# Fitting a minibinder around a tyrosine of an acetyltransferase

At the heart of this site was a tyrosine, set in a loop of an acetyltransferase from Geodermatophilaceae. That enzyme was the target, and the binder was a helical miniprotein of 92 residues. Nothing was measured at the bench: the structures and the effects on binding were all computed.

The target sequence: MEITVVDVPERGRFEIRDGERVVGLASYHVHEGVMTLPHTEIDPTMGGRGLGTQLVATVLTAARERGLHVLPYCSFIRKYLVDHPEQLDLVADADRPTFGLAPAHS

The starting binder: GFKEKAKKIFEKLEKALDEDNKKAFVDALDELNDVFFKYYIENGGKIKNPDDYFKELTRLFILAALEQRGDKNVTKETVREQIKEFYKLAMQ

Co-folded model of the target and the binder:
Amino acid sequence: MEITVVDVPERGRFEIRDGERVVGLASYHVHEGVMTLPHTEIDPTMGGRGLGTQLVATVLTAARERGLHVLPYCSFIRKYLVDHPEQLDLVADADRPTFGLAPAHS
Amino acid sequence: GFKEKAKKIFEKLEKALDEDNKKAFVDALDELNDVFFKYYIENGGKIKNPDDYFKELTRLFILAALEQRGDKNVTKETVREQIKEFYKLAMQ
Repeated sequence: MEITVVDVPERGRFEIRDGERVVGLASYHVHEGVMTLPHTEIDPTMGGRGLGTQLVATVLTAARERGLHVLPYCSFIRKYLVDHPEQLDLVADADRPTFGLAPAHS
Repeated sequence: GFKEKAKKIFEKLEKALDEDNKKAFVDALDELNDVFFKYYIENGGKIKNPDDYFKELTRLFILAALEQRGDKNVTKETVREQIKEFYKLAMQ
């Protein structure tokens, strides 16, 4: 099993692949410094292997490297952010309540 | 079925938009996306006008994001109009 995550901008998605086989995706749209993340999907036959976590981690790393904030419409990515609060700065302070995420300060 | 589930979700979207309840809107939009993809898969990708459906759903997500971020050209009415267009497509 040879897992890679590949950005495919012509399809508007990151793909997670086993060799050449696409086994999951995270769709995205970028506008004015913001990456909107509406849909994440993993082939159900590949479930329980941490592929979704690996895919999302790569997507969020890419957003950070590109200087983008994220809008996590996808519930899988919101759950990831809850589990990885060090990544919450990718979501603008004003957007966090919209997505049910912890505020920047108490 | 799909049409009944979608109709209920469209009502949630409209209510959330009317109430300016952004979290409820995000949750309803995510639910609509899940229900559509399940329907699409259950039909082996053979639904009426699938490219139009994907296009209009994608546009709805984009407009929702722009409205949330205060884009000067996108208002709640812009989003409401897109909800109506997607509703027409979903109910055909």

The tyrosine was the target's Y73. Against it lay V26 and L29 from the binder's second helix, and F61, A64, A65 and Q68 from the third. Farther out, binder D27 and R69 formed salt bridges with target R78 and D95, respectively. Each mutant was made from the current lead, the best design up to that point, beginning with this one.

## A64R

The A64R mutant was predicted to bind much more weakly than the starting design. Binder A64 had hydrogen-bonded to target Y73 through its backbone. Arginine has the same backbone, so the likely trouble was its long, charged side chain. The mutant could not be placed reliably on the target, however, so its new contacts were unknown.

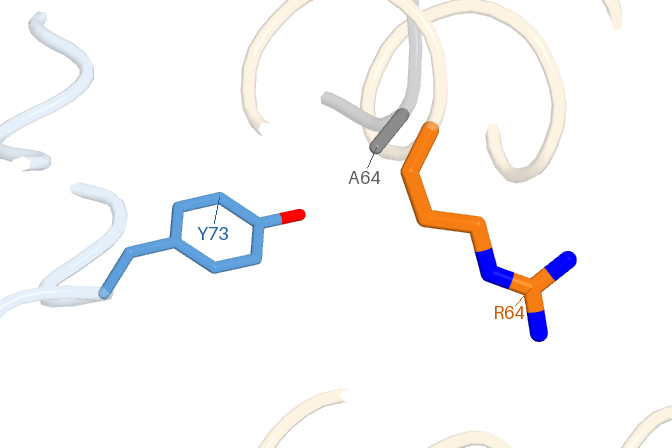
A64R beside target Y73, with the old side chain in gray, the new one in orange and the target in blue. Each close-up shows one of several predicted models, with close polar atoms joined by dashes; only those that persist from model to model count as bonds in the text.

## A65G/L66F

Together, A65G and L66F were predicted to be strongly deleterious. Binder A65 had nestled against target T36 and Y73, with a backbone hydrogen bond to the tyrosine, while binder L66 rested on target H31. Glycine removes a packing methyl group, and phenylalanine adds a rigid ring. With no dependable complex to inspect, either could have been responsible.

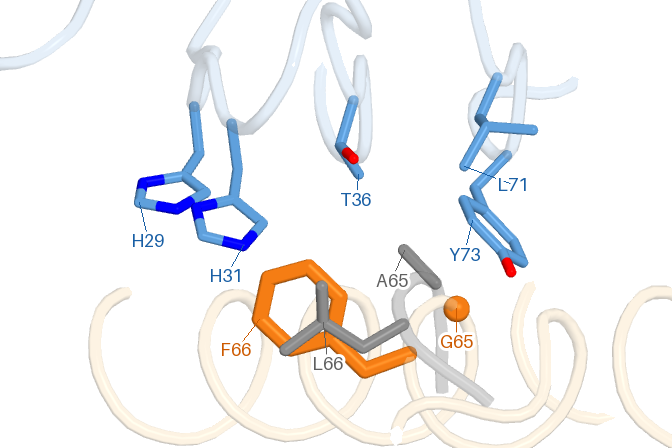
A65G/L66F with target H29, H31, T36, L71 and Y73.

## D30S/I62Q

D30S/I62Q was predicted to bind more weakly than the current lead. Binder D30 had made a hydrogen bond to target S75, and binder I62 had covered target H29, on a strand. Polar glutamine may have suited that ring less well than isoleucine, but the new geometry was uncertain and the two changes were not separated.

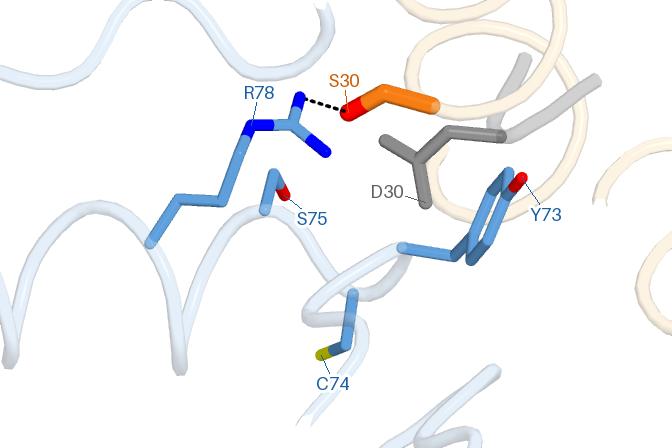
D30S with target Y73, C74, S75 and R78.

## F61W

The single change F61W was predicted to be deleterious. The binder's phenylalanine had fitted against target P38 and Y73, both good partners for an aromatic ring. No clear placement emerged for tryptophan, whose larger ring was perhaps the wrong shape for that space.

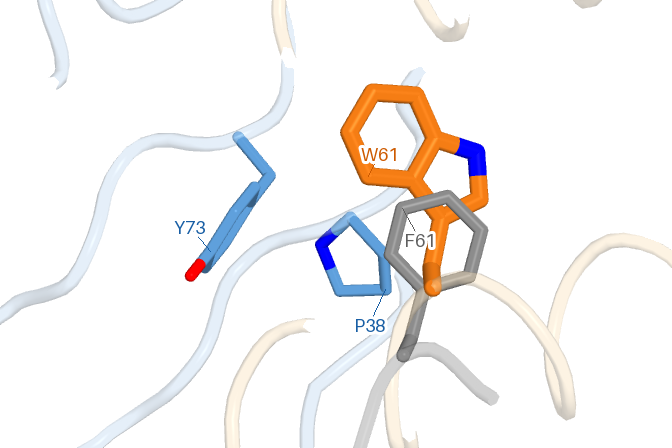
F61W with target P38 and Y73.

## V26Y/L66R

Much weaker binding was predicted for V26Y/L66R. Binder V26 had supplied a compact hydrophobic group to target Y73 and F99, where tyrosine could have caused crowding. Arginine, meanwhile, brought a charge to the position that had leaned on target H31. Both explanations remained conjecture, since the mutant had no trustworthy binding mode.

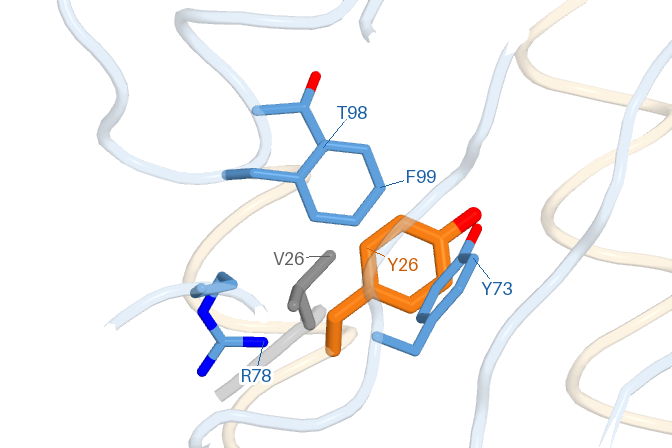
V26Y, laid onto the earlier design's pose, with target Y73, R78, T98 and F99.

## I62E/A65G

The mutant I62E/A65G was also predicted to bind far more weakly, and its position on the target was unresolved. It swapped the hydrophobic partner of target H29 for an acid and again removed the methyl group beside target T36 and Y73. Suspicion fell on A65G, now shared by two poor mutants, though neither isolated it.

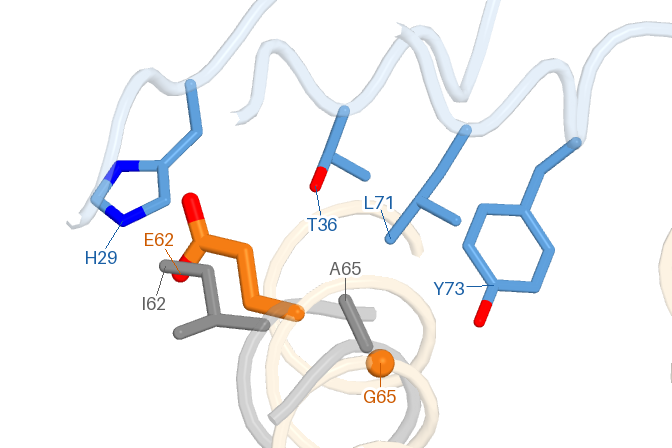
I62E/A65G with target H29, T36, L71 and Y73.

## A65S

On its own, A65S was predicted to be strongly deleterious. Here the only addition was a hydroxyl on the methyl group that had met target T36 and Y73. Burying a hydroxyl without a partner is costly, and serine also favors helices less than alanine does. No reliable structure showed which effect, if either, applied.

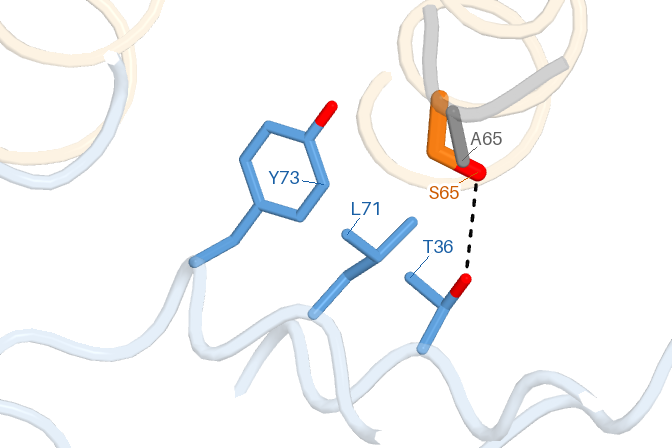
A65S with target T36, L71 and Y73.

## D27Q

With D27Q, the design was predicted to bind more weakly. The binder's aspartate had paired with R78 on a target helix. Glutamine can form hydrogen bonds but has no negative charge, so loss of the salt bridge was the natural inference, although the new contacts could not be established.

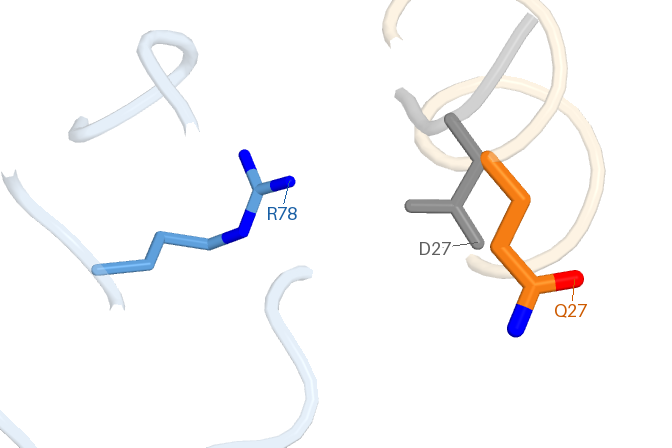
D27Q with target R78.

## D30V/F37S

The prediction for D30V/F37S was a large loss of binding, with no well-defined complex. Valine could not offer aspartate's side-chain hydrogen bond to target S75, and it added branching close to the backbone. Serine took away the ring that had lain against target H39. The blame could not be divided between them.

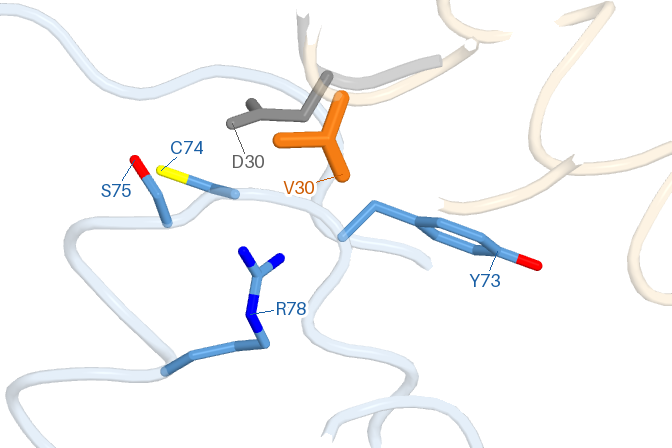
D30V with target Y73, C74, S75 and R78.

## L66M

L66M was predicted to be deleterious. Methionine is hydrophobic, like the leucine that had touched target H31, but it is unbranched and more flexible. Leucine's shape may therefore have mattered, though this mutant's placement was too uncertain to confirm it.

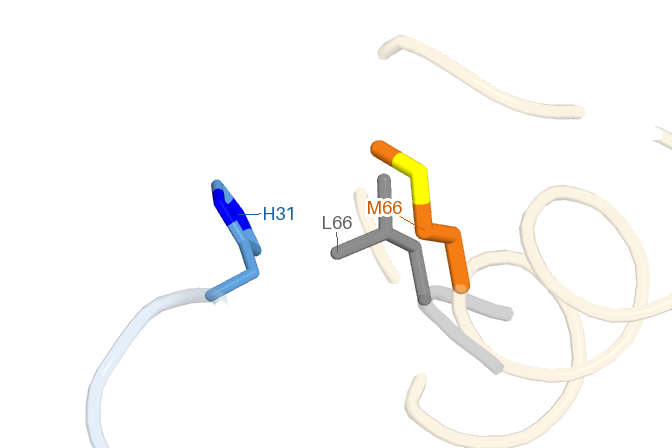
L66M with target H31.

## K22L/Q68H

The pair K22L/Q68H was predicted to weaken binding. Binder K22 had lain along target T98, while binder Q68 had hydrogen-bonded to target Y73 and D95 and touched T98 and F99. Both changes thus reshaped the surface facing one helical patch of the target. No credible arrangement emerged, and the old contacts did not single out a cause.

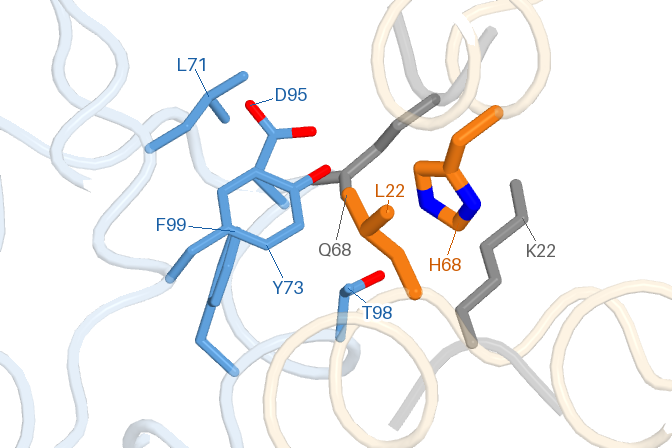
K22L/Q68H, laid onto the earlier design's pose, with target L71, Y73, D95, T98 and F99.

## Q68K

Q68K gave a mutant predicted to bind more weakly. Lysine could in principle pair with target D95, but no dependable structure supported that. Glutamine both donates and accepts hydrogen bonds, whereas lysine only donates, which may have made it a poorer partner for target Y73.

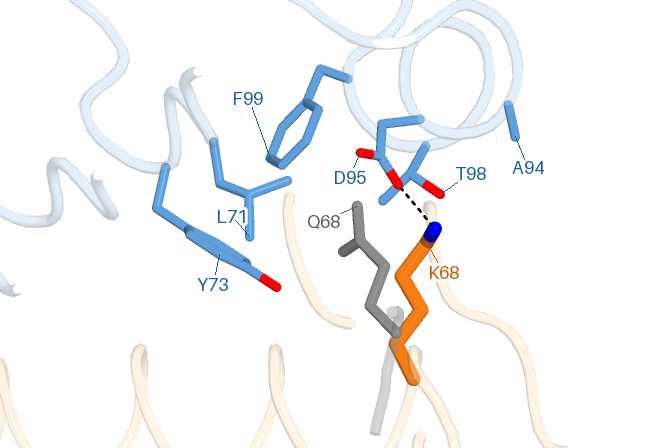
Q68K with target L71, Y73, A94, D95, T98 and F99.

## K23N/L29I

K23N/L29I was predicted to be strongly deleterious. The long chain of binder K23 had stretched over target T98, F99 and G100, and binder L29 had met target Y73. Asparagine has less reach, and isoleucine branches nearer the backbone. Either might have spoiled the fit, but the mutant's contacts stayed unresolved.

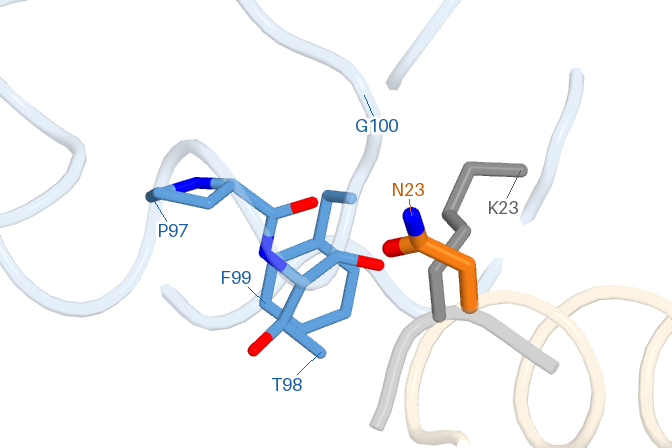
K23N with target P97, T98, F99 and G100.

## A65H

For A65H, far weaker binding was predicted. A polar ring replaced the methyl group next to target T36 and Y73, and no convincing complex resulted. Taken with serine and, less directly, glycine, this suggested a snug spot suited to alanine.

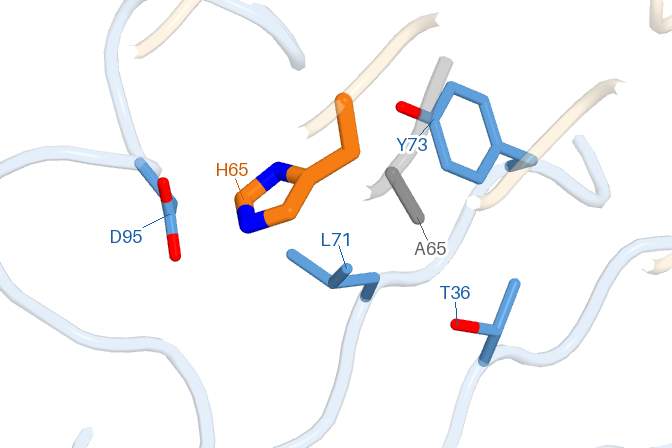
A65H with target T36, L71, Y73 and D95.

## A64V

The change A64V was predicted to be strongly deleterious too, and left the binder without a settled placement. Alanine's contact with target Y73 had been through the backbone, yet both valine and arginine fared badly. There may have been little room for anything larger, whether against the target or within the binder. The starting design remained the current lead.

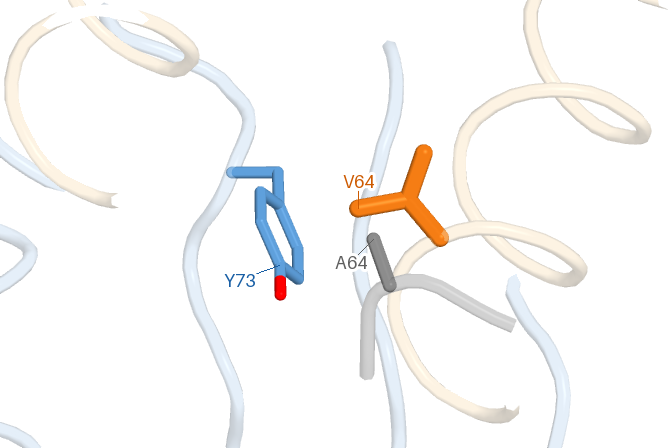
A64V with target Y73.

## D30G

The D30G mutant was predicted to bind much more tightly, and it became the current lead. The hydrogen bond to target S75 disappeared, and glycine made no lasting contact in its place. Elsewhere, binder T58 gained a contact with target H29. Binder A65 lost touch with target T36, and binder Q68 lost both its hydrogen bond to target D95 and its packing against T98.

Those contacts did not readily explain the gain. Perhaps aspartate had been crowded there, or costly to strip of water, and removing it let the helices settle differently. Serine and valine had each kept a side chain at this position, but each had also come with a second change, so neither tested that idea cleanly.

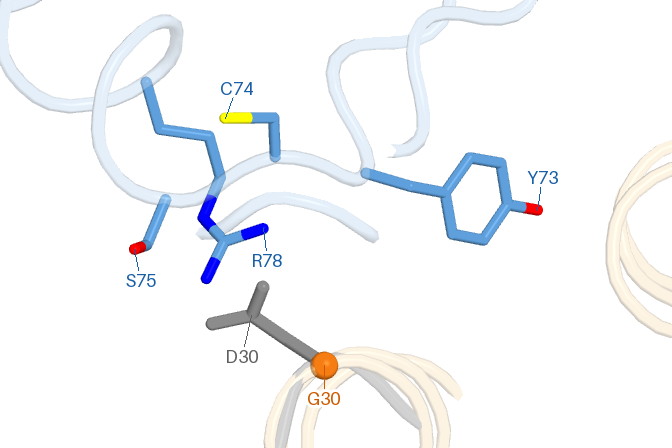
D30G with target Y73, C74, S75 and R78.

## Q68H/D71H

Added on top of D30G, Q68H/D71H was predicted to be beneficial, and both changes were kept. Binder H68 preserved the hydrogen bond to target Y73 and added packing against Y73 and T98, as a flat, polar ring can. Binder D71, in a loop, had been near the like-charged target E32 at the start but had no persistent contact in the current lead, and H71 only grazed E32.

The contacts pointed toward H68, but neither change was tested alone. Q68H had also appeared in a mutant predicted to bind more weakly, with K22L and without D30G, so its value may have depended on its company.

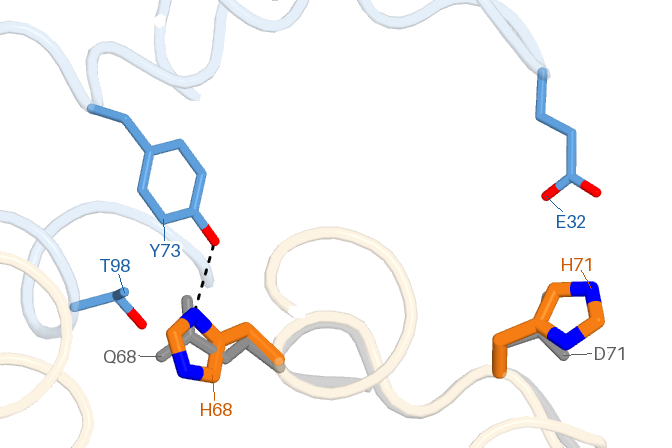
Q68H/D71H with target E32, Y73 and T98.

## D30G/Q68H/D71H and what the target favored

The best design overall carried D30G/Q68H/D71H. It was predicted to bind much more tightly than the starting binder, and its interface was modelled with confidence.

The final binder: GFKEKAKKIFEKLEKALDEDNKKAFVDALGELNDVFFKYYIENGGKIKNPDDYFKELTRLFILAALEHRGHKNVTKETVREQIKEFYKLAMQ

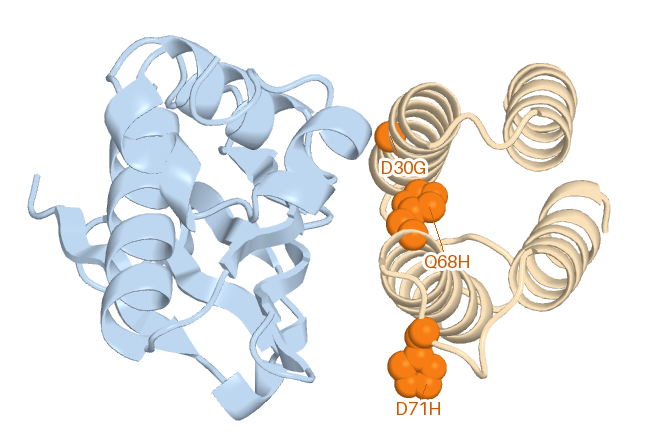
The whole final complex, with the target in pale blue, the binder in pale orange and the side chains that differ from the start as orange spheres.

So what did this target want? The predictions favored a close hydrophobic fit around its Y73, made by a compact valine at binder position 26, phenylalanine at 61 and alanine at 65, with another small alanine at 64. Position 68 suited a hydrogen-bonding partner for the tyrosine, histidine in the best design, where it came with histidine in place of the acid at 71. At position 30, the predictions favored having no side chain.

Around that center, the favored design kept an acid at binder position 27 for target R78 and an arginine at 69 for target D95. The long chains of binder K22 and K23 covered the patch around target T98. Along the target's strands, H39 met binder N33 and F37, H29 met binder T58 and I62, and H31 met binder L66. Many of these positions were never changed alone, so their preferences were less certain.

The predictions argued against added bulk at binder positions 61, 64 and 65, a hydroxyl at 65, loss of the charge at 27, methionine at 66 and lysine at 68. They also gave no reason to guard every hydrogen bond, since the largest predicted gain came from a change that gave some up.